Reading the surface of an OsmC-like protein, one swap at a time

A phenylalanine, the only one in the site, sits on a helix of an OsmC-like protein, with leucines and arginines for company. That protein is our target, and its mix of oily and charged side chains is the surface on offer to an 84-residue minibinder. Every structure and binding outcome here comes from prediction, not from measurement.

The target sequence: MYQVRARSIGGGRAEVAAGTETIAFDASWASEPSGLPGPAELLASAFAACLLKNLERSGQLLPFRYDHAEVDVAARRQDAPPKFVEITWELRLVTDEPQHRVELLDRNLRQFGTVYNTLSAACTIEGRILTTPTSATS

The starting binder: GKKLSPKEAEKMLEETAKRYIAEKKAKGEKPSIRSFLMFVFDSHEDSPHFNRKFYQFQMKHNEKGGKFKSVNDVVEKFAEFVNQ

The phenylalanine is the target's F112. It belongs to a helical stretch that also carries H100, R101, L104, R107, N108 and Q111, with E97 in the loop just before. Another target helix supplies R57, S58, L61 and L62, followed by P63 in a loop.

The binder meets this surface mainly with two helices. On helix 2, R34 and M38 lie against the target's P63, F41 rests on L62 and L104, and D42 engages H100 and R101. The binder's E45, in the following loop, also reaches H100. On helix 3, R52, Y55, Q56, Q58 and M59 cover the area around the target's L61 and F112. Each step makes one swap in the reference, meaning the best design so far, which to begin with is the starting binder.

The first step is N51Q. As a variant of the reference, it is predicted to be a much stronger binder of the target. N51, on helix 3, has no steady contact with the target, whereas Q51 forms a hydrogen bond to the target's R107. Both side chains end in an amide, but glutamine is one methylene longer, and that extra reach is probably what brings it within range of the arginine. N51Q becomes part of the reference.

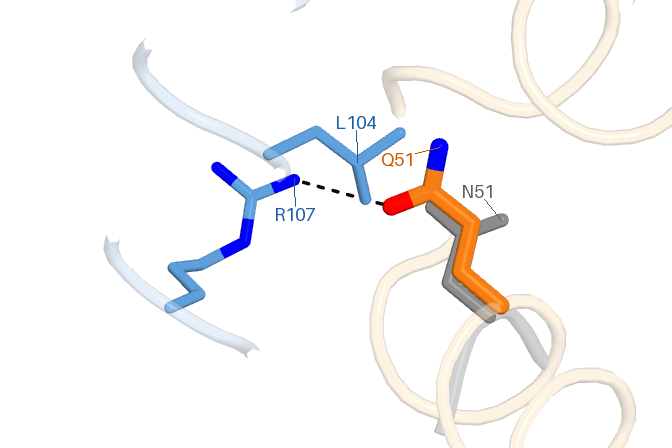
N51Q near the target's L104 and R107, with the old side chain in gray, the new one in orange and target residues in blue. Throughout, dashed lines are the polar contacts of just the one model drawn; the description keeps to bonds found in a majority of the models.

With D42F, on helix 2, predicted binding suffers badly. The binder's D42 makes a hydrogen bond to the target's H100 and a salt bridge with R101. Phenylalanine has neither the charge nor the oxygen atoms for those interactions. The variant cannot be placed on the target with confidence, so we have no new contacts to read, but losing that polar pairing is a likely cause. D42 stays.

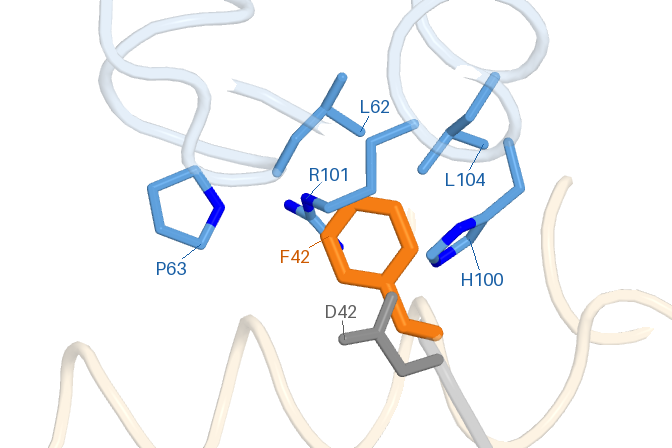
D42F laid onto the earlier design's pose, with the target's L62, P63, H100, R101 and L104.

When you put Q58Y into the binder, its computed affinity for the target falls sharply. Q58, on helix 3, leans on the target's L61 and hydrogen bonds to that residue's backbone. A backbone partner has little freedom to move, so a bulky, rigid tyrosine may be unable to meet it as glutamine does. That is an inference, since the variant has no reliable bound arrangement. The swap is dropped.

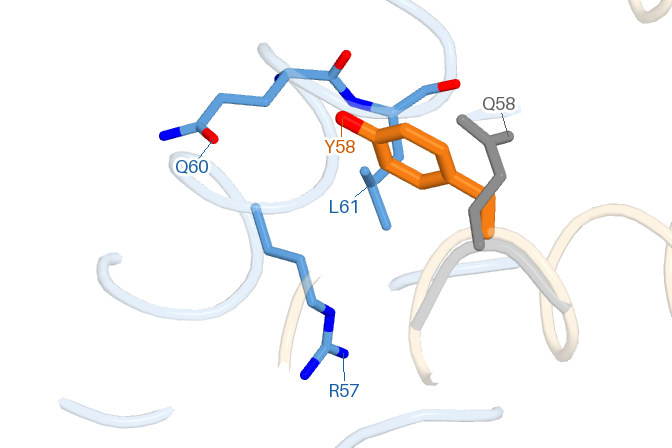
Q58Y superimposed on the earlier design's pose, beside the target's R57, Q60 and L61.

Our calculations indicate that R52K is roughly neutral toward complex formation. R52, on helix 3, lies against the target's Q111 and F112, while K52 touches only F112. Both residues are long and positively charged, and the lost contact with Q111 seems to count for little. The reference keeps its arginine.

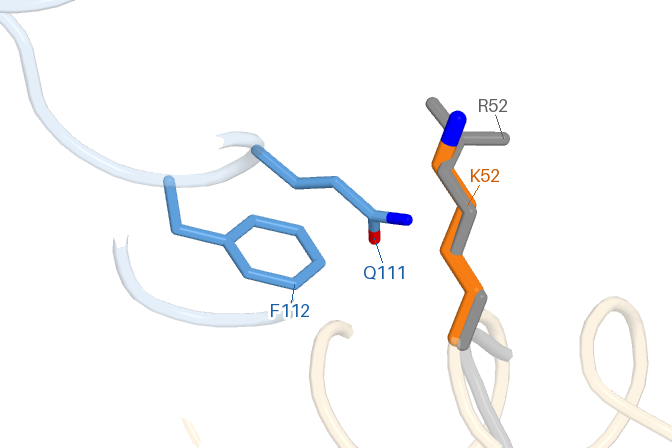
R52K next to the target's Q111 and F112.

The Q51L variant is expected to be a weaker binder than the reference. Leucine cannot make the hydrogen bond that Q51 offers to the target's R107, and it finds no lasting contact in its place. Elsewhere, the binder's E45 loses both its hydrogen bond and its packing with the target's H100, so the cost may not be purely local. The result fits the idea that position 51 needs a polar tip as well as reach, and Q51 is retained.

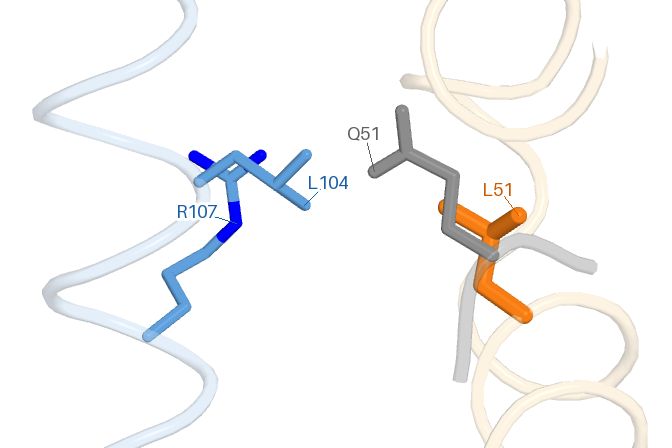
Q51L with the target's L104 and R107.

In the case of D42W, modelled binding suffers heavily. Tryptophan replaces the small carboxylate that holds the target's H100 and R101 with a large, uncharged ring system. Aromatic rings can stack on histidine or arginine, but there is no sign of such compensation here: as with phenylalanine, no trustworthy pose emerges. The reference is unchanged.

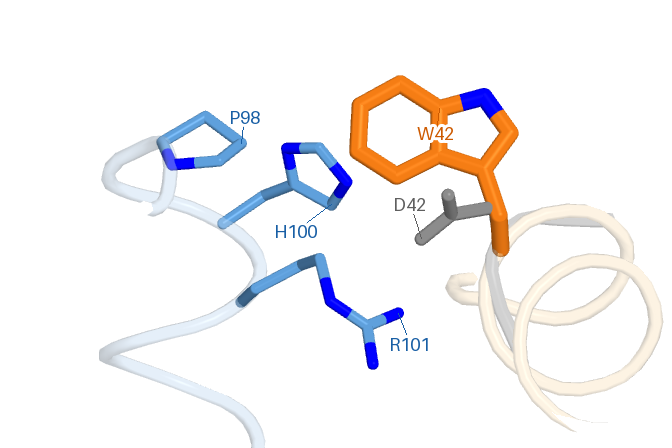
D42W laid onto the earlier design's pose, near the target's P98, H100 and R101.

Put R52D into the binder, and predicted affinity rises. Where arginine simply rests against the target's Q111 and F112, D52 forms a salt bridge with R107 and a hydrogen bond to Q111, and it still touches F112. The binder's Y55 also gains packing against the target's S58. Exchanging one positive residue for another made little difference here, so the likely benefit is a negative charge facing a target arginine. R52D joins N51Q in the reference, and the two neighbors now share R107.

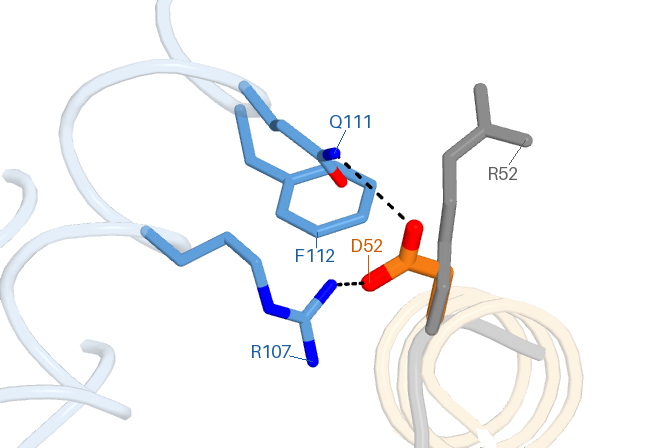
R52D among the target's R107, Q111 and F112.

The next step tries Q58Y on this updated reference, and the calculations indicate that it strongly disfavors complex formation. Once more the binder gives up the glutamine that holds the backbone of the target's L61, and once more its placement is uncertain. The added interactions at position 52 apparently cannot make up for that. Q58 remains.

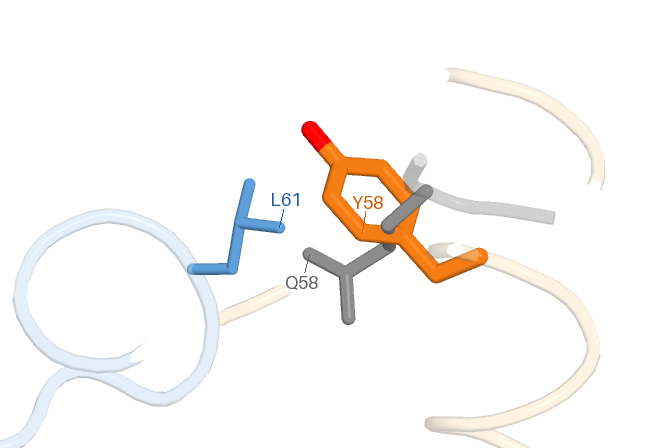
Q58Y beside the target's L61.

D52M gives a weaker predicted binder than the reference. Methionine keeps the contact with the target's F112, as a flexible, oily side chain might be expected to, but the salt bridge to R107 and the hydrogen bond to Q111 are gone. Arginine, lysine, aspartate and methionine all touch F112 from this position, which suggests that the polar interactions are what set aspartate apart. D52 is kept.

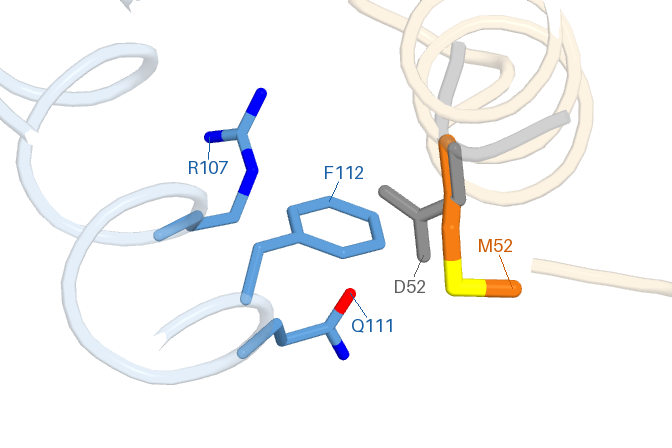
D52M with the target's R107, Q111 and F112.

As for D42S, computed binding suffers greatly. Serine makes no steady contact with the target, so this position's links to H100 and R101 both disappear. The two aromatic swaps could have been blamed on bulk alone, but serine is small and polar and still falls far short. Together, the three point to a need for aspartate's charge and reach, and D42 stays in place.

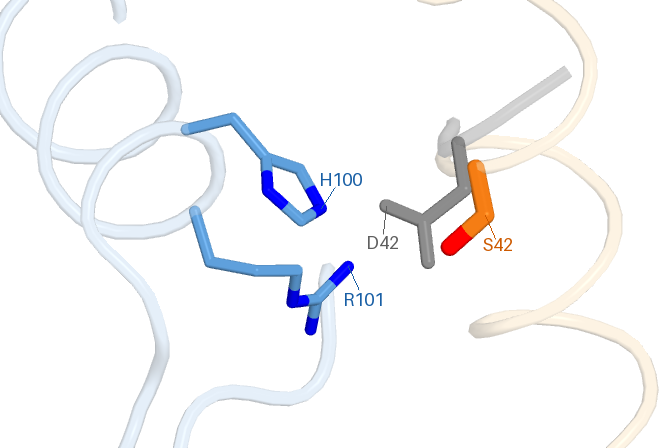
D42S facing the target's H100 and R101.

When F41A goes into the binder, modelled affinity falls steeply. F41, on helix 2, sits against the target's L62 and L104, spanning leucines from two different helices. Alanine only grazes those two and R101. The binder's N62 picks up a contact with the target's L61, but that appears to be poor compensation for removing a ring from a hydrophobic patch. The reference holds on to F41.

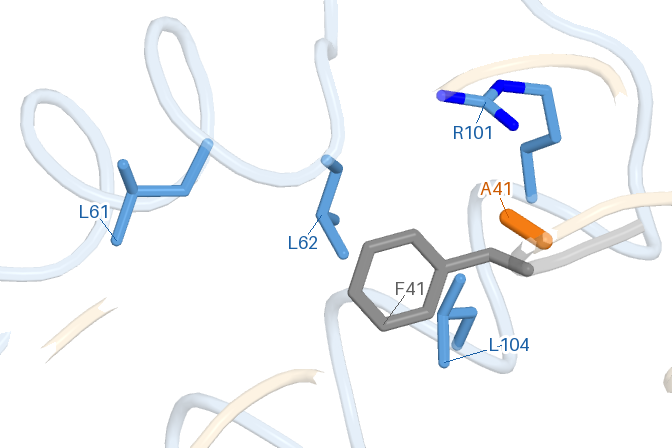
F41A over the target's L61, L62, R101 and L104.

Our calculations indicate that M38R favors complex formation. M38, on helix 2, contacts only the target's P63. Arginine preserves that contact, adds packing against R101 and forms a salt bridge with E97. It also brings its positive charge close to that of R101, a possible penalty that the new interactions seem to outweigh. Arginine's long stem and polar tip plausibly suit a spot with both a proline and an acid in range. M38R is carried forward alongside N51Q and R52D.

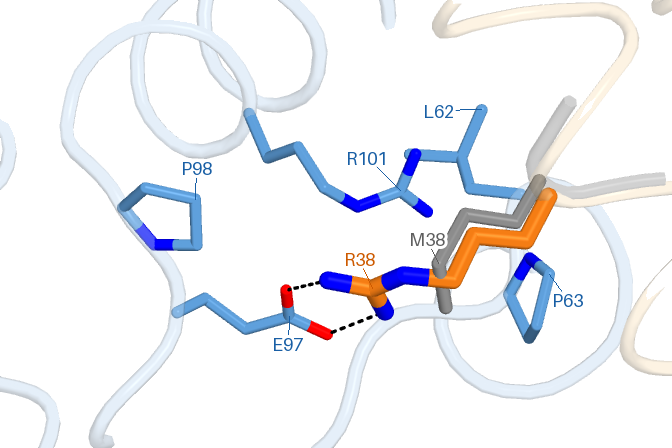
M38R with the target's L62, P63, E97, P98 and R101.

As a variant of this reference, Y55E is predicted to be a far weaker binder. Y55 is the hub of helix 3, hydrogen bonding to the target's R57 and S58 while nestling against S58, L61, L62, N108 and F112. Glutamate manages a hydrogen bond to N108 and a contact with F112, and loses the rest. An acid may look attractive on an arginine-rich target, but this position faces leucines, where a broad ring is probably much more at home than a charge. Y55 stays.

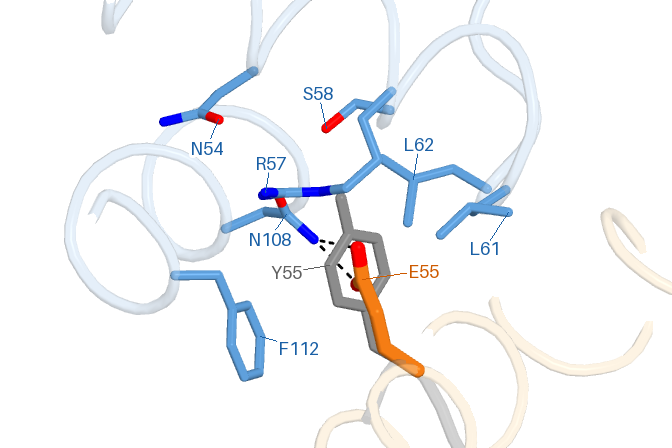
Y55E surrounded by the target's N54, R57, S58, L61, L62, N108 and F112.

With R38P, predicted binding suffers severely. Proline still touches the target's P63, but it loses the salt bridge to E97 and the packing on R101, and the binder's R34 loses its own contact with P63. Proline also lacks the backbone NH that a helix relies on, so it may distort helix 2, which would account for a change one turn away. The swap is discarded.

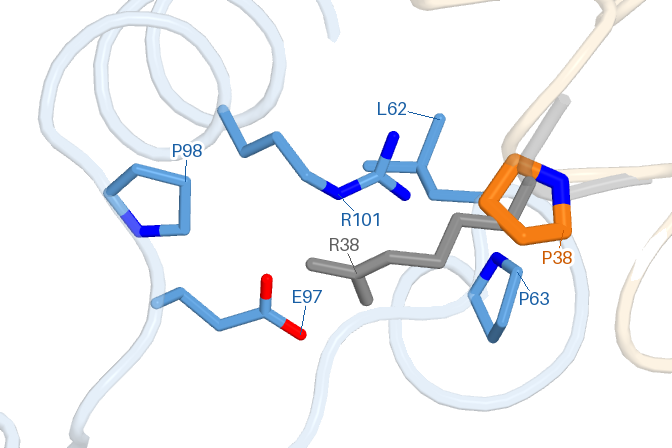
R38P near the target's L62, P63, E97, P98 and R101.

When you put F41Y into the binder, computed affinity holds about level. Tyrosine lies on the target's L62 and L104 just as phenylalanine does, and its hydroxyl gains no hydrogen bond to the target. Set beside the alanine result, this suggests that the ring does the work and the hydroxyl is merely tolerated. With no clear gain, the reference keeps F41.

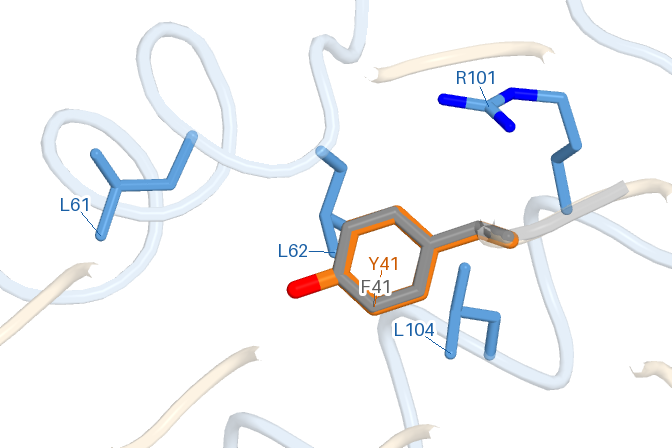
F41Y over the target's L61, L62, R101 and L104.

The calculations indicate that R38Y is about neutral toward complex formation. Tyrosine contacts the target's P63 and R101 as arginine does, and it trades the salt bridge with E97 for a hydrogen bond. The binder's D42 also gains packing against the target's H100. Giving up the attraction to E97 may be balanced by removing a positive charge from beside R101, so two rather different side chains can do much the same job. R38 remains in the reference.

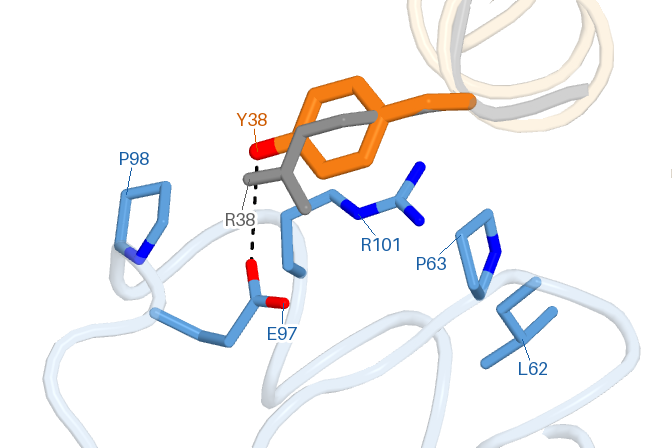
R38Y with the target's L62, P63, E97, P98 and R101.

The best design of the series is therefore M38R/N51Q/R52D. It is predicted to bind far better than the starting binder, and its interface is modelled with confidence.

Its sequence: GKKLSPKEAEKMLEETAKRYIAEKKAKGEKPSIRSFLRFVFDSHEDSPHFQDKFYQFQMKHNEKGGKFKSVNDVVEKFAEFVNQ

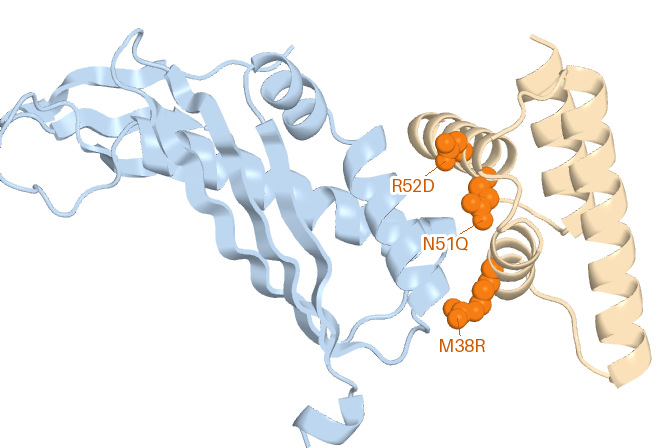
The whole final complex, with the target in pale blue, the binder in pale orange and the side chains of M38R/N51Q/R52D as orange spheres.

For this target, the predictions favor aromatic rings over the leucines, with well-matched polar groups around them. Binder position 41 does well with phenylalanine or tyrosine against the target's L62 and L104. Position 55 suits a tyrosine, which covers L61, L62 and F112 while hydrogen bonding to R57 and S58. Alanine at 41 and glutamate at 55 both carry a large predicted cost.

Around that center, the predictions favor aspartate at binder position 42 for the target's H100 and R101, aspartate at 52 for R107 and Q111, glutamine at 51 to reach R107, and glutamine at 58 for the backbone of L61. Position 38 is best served by a long side chain with a polar end, arginine or tyrosine, that can lie on the target's P63 and R101 and still reach E97. They argue against removing the charge at 42 or 52, putting leucine at 51 or tyrosine at 58, and placing proline at 38 in helix 2. Charge is best chosen one position at a time: the site is rich in arginine, yet the favored side chain is an acid, a base or a ring according to its immediate neighbors on the target.